Mutating a minibinder against a chalcone/stilbene synthase C-terminal domain

The target was a bacterial protein containing a chalcone/stilbene synthase C-terminal domain.

Target sequence: MDTLLARNGLSRADVSHWGVHPGSSKILDYVQQRIGLAEDALNPSRKVLADYGNMSSATILFVLDELQRQRKPKQGEWGVLMSFGPGLTMESALVRW

The site combined a largely hydrophobic helical face with the exposed edge of a β-sheet. The 75-residue binder laid three helices over the site, then ran a long loop into a strand paired with that edge.

Starting binder: SERERLFRRLVKKLAKNLNMSEAVMAKLFRMLLRVDPDFLEHLNAAVPKMDEFVRKYGPAPSGPKEIVETESVTV

All structures and binding effects here were computed, and none should be taken as an experimental finding. Residues below are the binder's unless marked as the target's.

1. K65R changed a strand residue that lay against target W97 and shared a backbone hydrogen bond with target R96. For this mutant, binding probably persisted unchanged, and the starting design remained the best design so far. R65 kept both interactions, which presumably suited either long, basic side chain.

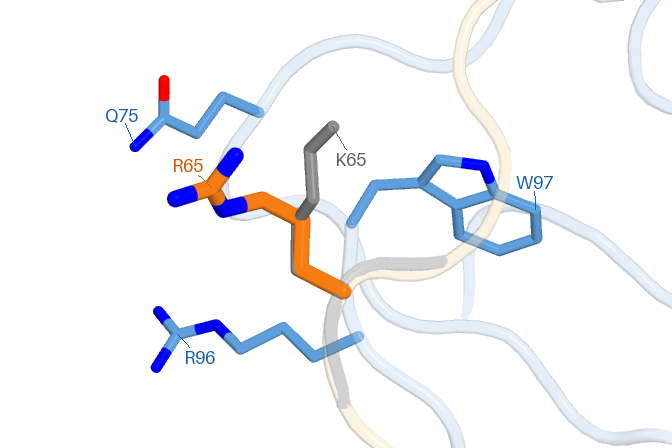
K65R beside target Q75, R96 and W97, with the old side chain gray, the new one orange and target residues blue. Here and below, any dashes link polar atoms that lie close in one sampled model; the text counts only contacts that most of the models share.

2. E71I replaced a strand glutamate that formed a salt bridge with target R7, touched target L4 and hydrogen-bonded to its backbone. Taken on its own, E71I appeared binding-neutral in the model and was not kept. I71 lost those polar interactions but still touched target L4 and paired with the backbone of target S92, suggesting that the charge was dispensable.

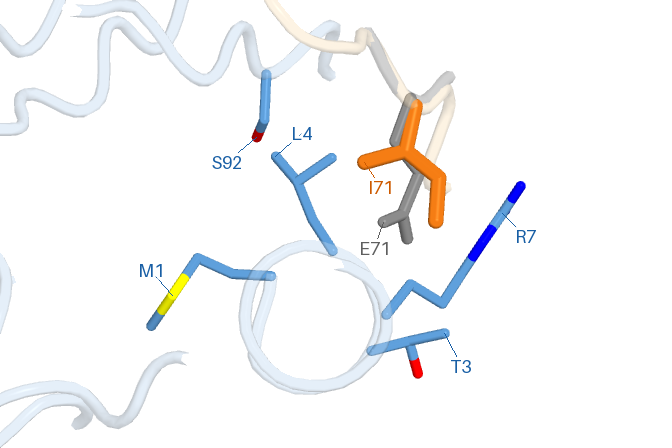
E71I with target M1, L4, R7 and S92.

3. E69Q removed the charge from a strand residue that contacted target L4, N8 and L94 and formed a salt bridge with target R7. Predicted binding held, and the mutation was set aside. Q69 retained everything except the salt bridge, and E71 also lost its bridge to target R7. That arginine apparently contributed little.

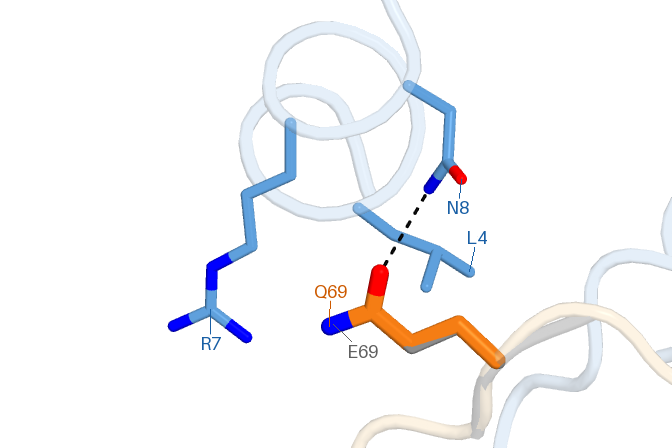
E69Q with target L4, R7 and N8.

4. P61I and I67Y altered a loop proline resting against target Q68 and R69, and a strand residue that only grazed target A93, L94 and V95. Once both were introduced, the binder became a weaker predicted binder, so neither was kept. I61 still hydrogen-bonded to target Q68 but leaned toward target K72, while Y67 took over from T70 against target A93. Either a looser loop or a bulkier strand could have been responsible.

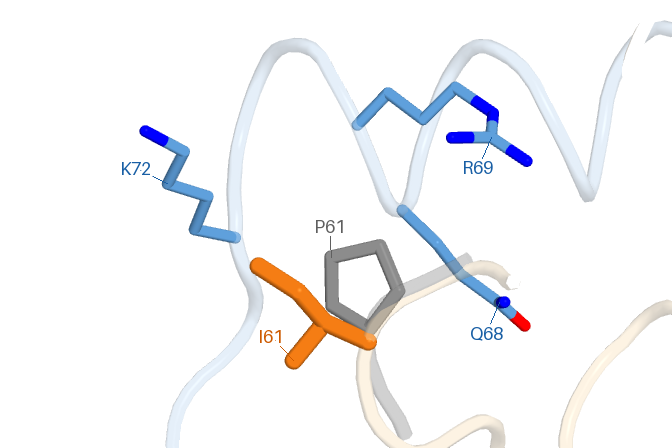
P61I with target Q68, R69 and K72.

5. L18R and L28M changed a helix 1 leucine touching target L64, D65 and Q68, and a helix 2 leucine touching target L61. Binding probably stayed level, and the pair was dropped. R18 traded its old contacts for a salt bridge with target D65, and M28 reached target L64 as well as L61. These gains may have offset hydrophobic contacts lost by residues 14, 18 and 20.

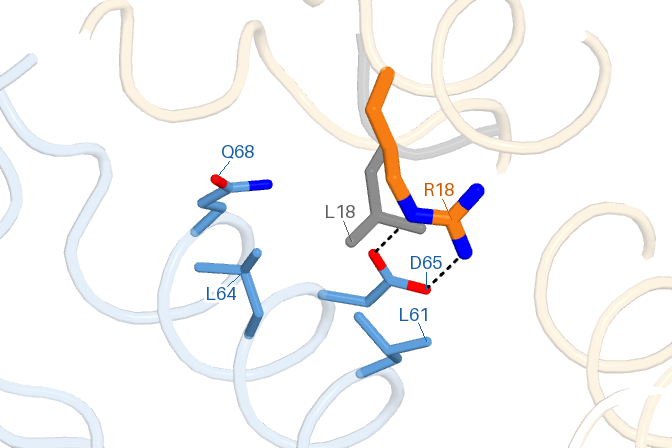
L18R with target L61, L64, D65 and Q68.

6. F53W enlarged a helix 3 ring lying against target R69, and P64L replaced a loop proline nestled among target L64, V95 and W97. Together they appeared binding-neutral in the prediction and were not retained. W53 stayed on target R69. The new leucine touched target V95, R96 and W97, and its backbone bonded to target Q68. The loop seemed to have exchanged hydrogen bonds without net benefit.

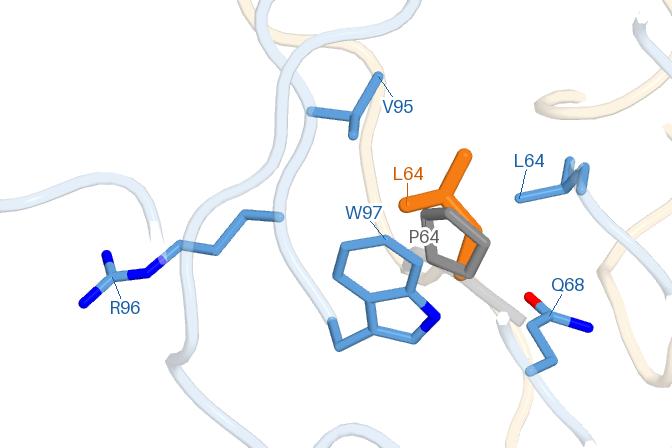
P64L with target L64, Q68, V95, R96 and W97.

7. L14K put a charge where helix 1 touched target L61, and came with K65R, at the strand position beside target R96 and W97. Modelled binding held, leaving the best design so far unchanged. K14 hardly reached target L61, while R65 added a hydrogen bond to target Q75. Since K65R alone had also been neutral, L14 was probably peripheral.

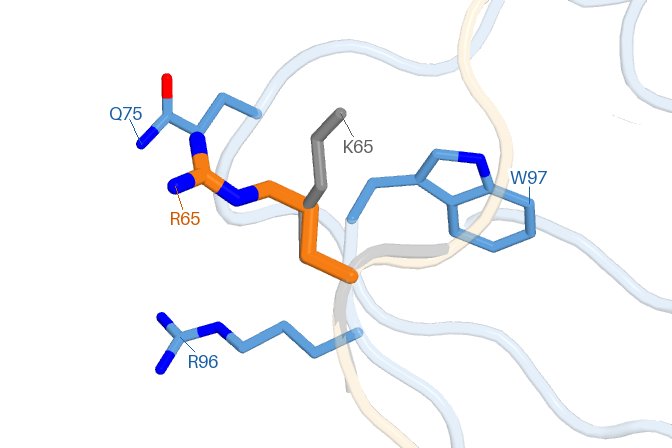
K65R with target Q75, R96 and W97.

8. A60P and G63H changed loop residues with only glancing contacts, A60 near target D65, Q68 and R69, and G63 near target Q68 and W97. With both in place, the binder was predicted to be weaker, and they were discarded. P60 settled against target Q68 and R69, and the H63 backbone bonded to target Q68, but L18 and P61 lost their bonds to that glutamine. Adding proline and removing glycine both restrict a backbone, so either might have strained the loop.

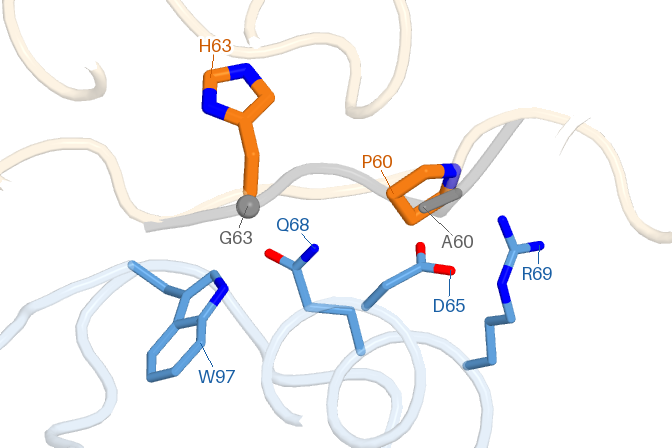
A60P and G63H with target D65, Q68, R69 and W97.

9. F39S removed a helix 3 ring that covered target S57, A58 and L61. Binding probably persisted unchanged, and F39 was retained. S39 hydrogen-bonded to target S57, and L18 shifted onto target L61, perhaps compensating for the missing ring.

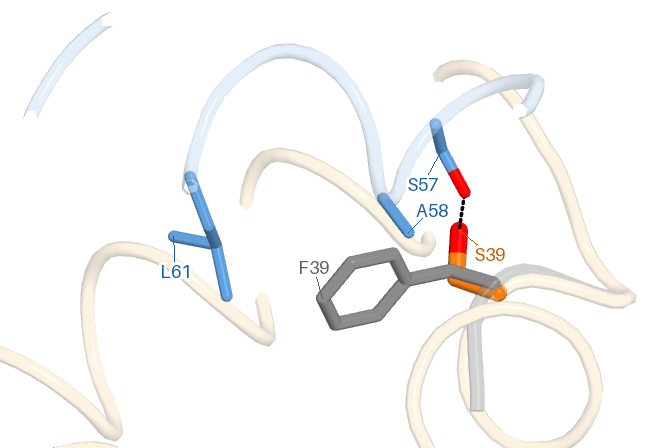
F39S with target S57, A58 and L61.

10. G58E added a side chain to a loop glycine whose backbone hydrogen-bonded to target R69. On its own, it appeared neutral for computed binding and was left out. E58 kept the backbone bond but formed no salt bridge with the arginine, which likely explained the lack of gain.

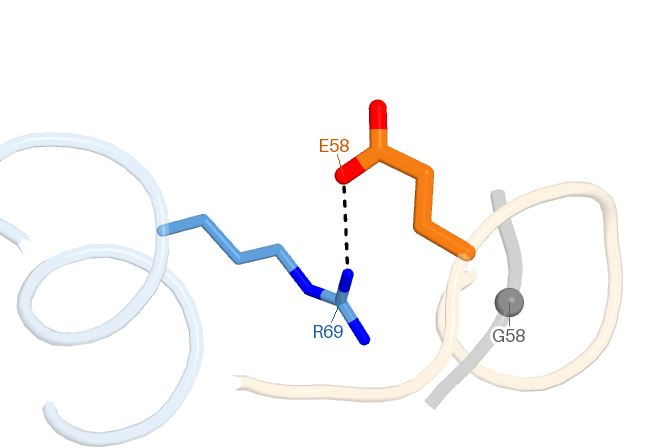
G58E with target R69.

11. P61N put a polar residue in place of the loop proline against target Q68 and R69. Predicted binding held, and the mutation was not adopted. N61 left target R69 but stayed on target Q68, adding a hydrogen bond to its backbone. Proline itself therefore seemed unnecessary here.

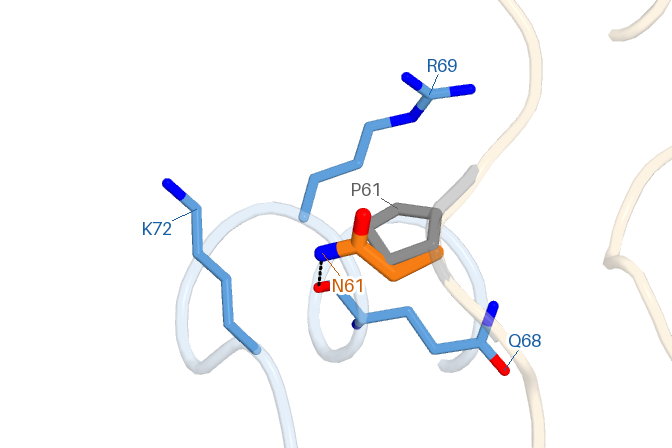
P61N with target Q68, R69 and K72.

12. A60P and G63P placed prolines at two loop positions that had only skimmed the surface around target Q68. Once they were introduced, the modelled binder became weaker, and both were rejected. P60 met target Q68 and R69, and P63 gained nothing. L18 and M20 came away from target L64, and L18 lost its bond to target Q68. A stiffer loop may have disturbed the seating of helix 1, though neither mutation could be singled out.

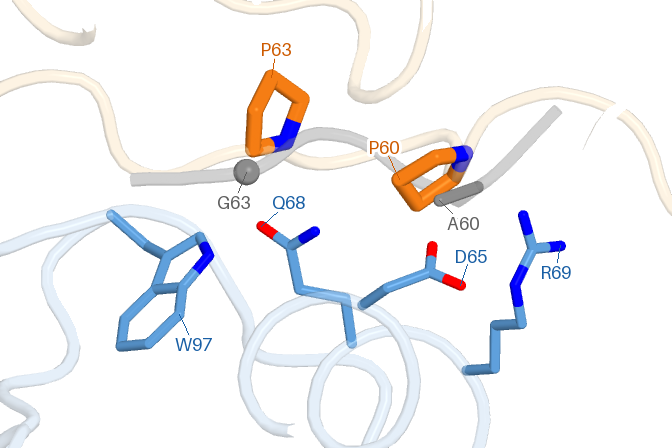
A60P and G63P with target D65, Q68, R69 and W97.

13. V35L lengthened a helix 2 side chain that touched target M90 and E91. For this mutant, binding probably improved, and it became the best design so far. L35 kept those neighbors and also reached target S83, F84, G85 and T89. The longer hydrophobic side chain likely filled space on the sheet that valine had left empty. The predicted gain came despite E71 losing its polar contacts with target L4 and R7.

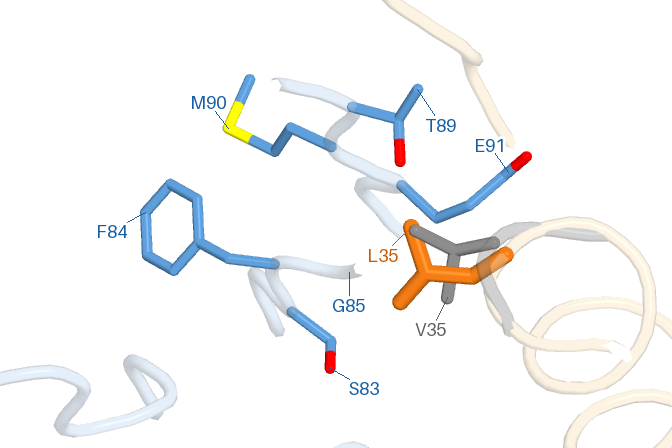
V35L with target S83, F84, G85, T89, M90 and E91.

14. M31K and G63N, made on the V35L background, changed a helix 2 methionine lying across target E91 and A93, and the loop glycine near target Q68 and W97. Together they appeared to disfavor predicted binding strongly and were discarded. K31 only brushed target E91, N63 gained no firm contact, and L18 and M20 left target L64, as in mutant 12. Lost methionine packing, a distorted loop, or both could have caused the drop.

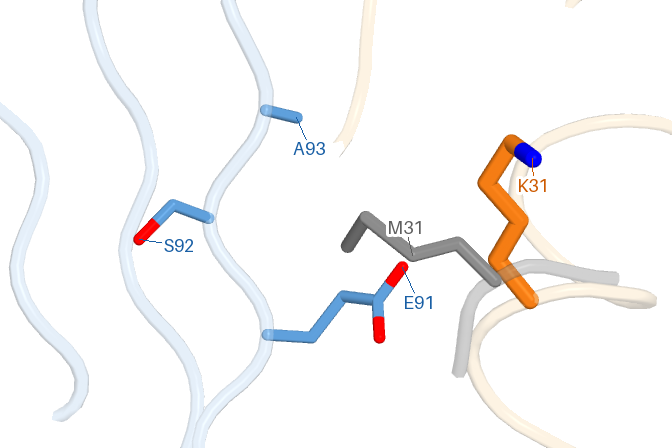
M31K with target E91, S92 and A93.

15. T74I changed a residue near the end of the strand that touched target T89. Computed binding held, and V35L alone remained the best design so far. I74 made only faint contact with target L88 and T89, so the added hydrophobic surface probably went unused.

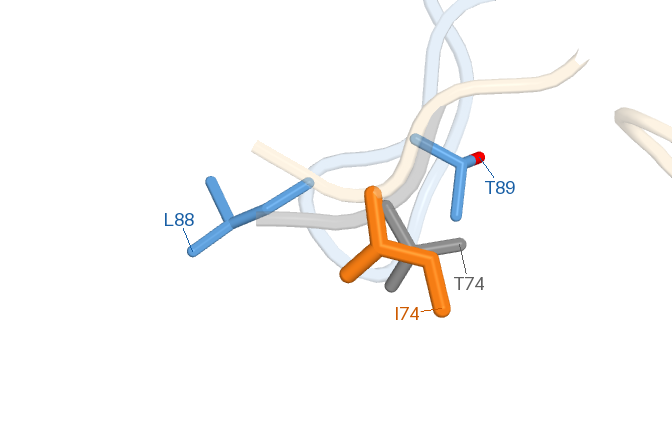
T74I with target L88 and T89.

16. P61T and G63Y replaced the loop proline against target Q68 and R69 and the glycine near target W97. With both introduced, the binder was predicted to be much weaker, so neither was kept. T61 had no stable contact with the target, and the Y63 backbone took over from S62 in bonding to target W97. Every mutant lacking G63 had fared worse, hinting that the loop needed glycine's flexibility, although G63 was never changed alone.

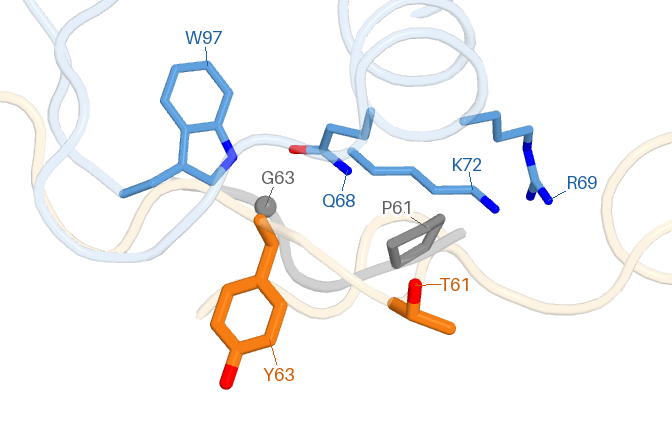
P61T and G63Y with target Q68, R69, K72 and W97.

17. P64A and V73A trimmed the loop proline among target L64, V95 and W97, and a strand valine against target M90. Binding probably improved, and both mutations joined V35L. A64 still touched target W97, and its backbone bonded to target Q68, while A73 kept only its backbone pairing with target M90. Elsewhere, F29 reached target L61, I67 reached target V95, and E71 regained target R7. Smaller side chains may have let the binder settle, but credit could not be divided. The new bond to target Q68 was an unlikely sole cause, since it had also appeared in neutral mutant 6.

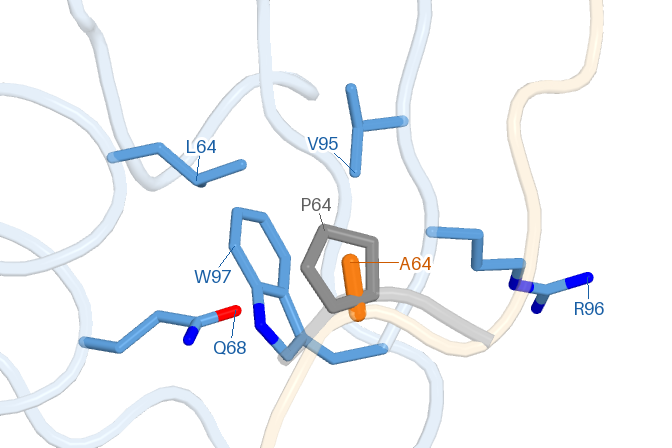
P64A with target L64, Q68, V95, R96 and W97.

The best design overall carried V35L, P64A and V73A. Its predicted binding was far better than that of the starting design, and its interface was modelled with confidence.

Final binder: SERERLFRRLVKKLAKNLNMSEAVMAKLFRMLLRLDPDFLEHLNAAVPKMDEFVRKYGPAPSGAKEIVETESATV

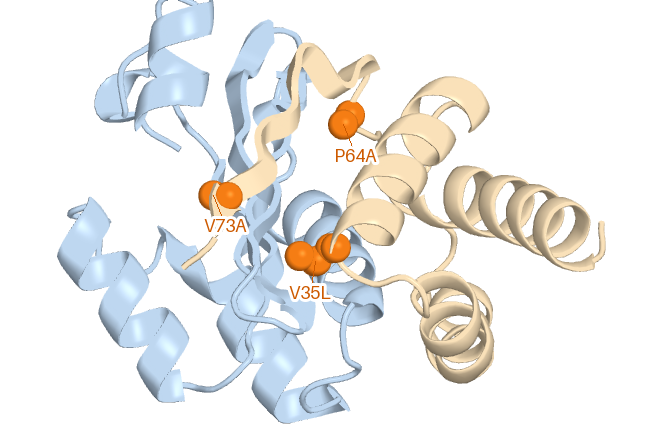
The final complex, with the target pale blue, the binder pale orange and the mutated side chains as orange spheres.

The predictions favored a binder that covered the target's hydrophobic face and extended its sheet. L28, F29, L32, L43, A46 and M50 supplied nonpolar side chains around target L61 and F62, although most were never varied. Strand residues between 65 and 75 paired through their backbones with target R96, L94, S92, M90 and L88. The clearest side-chain preference was for leucine over valine at position 35, reaching target S83 to G85. Alanines at 64 and 73 were favored as a pair, while the charges at 69 and 71 and the ring at 39 each seemed optional.

The predictions also favored keeping G63 and, less certainly, A60 and the hydrophobic M31. The combinations to avoid were those that gave position 63 a side chain, whether alongside A60P, P61T or M31K, and P61I together with I67Y.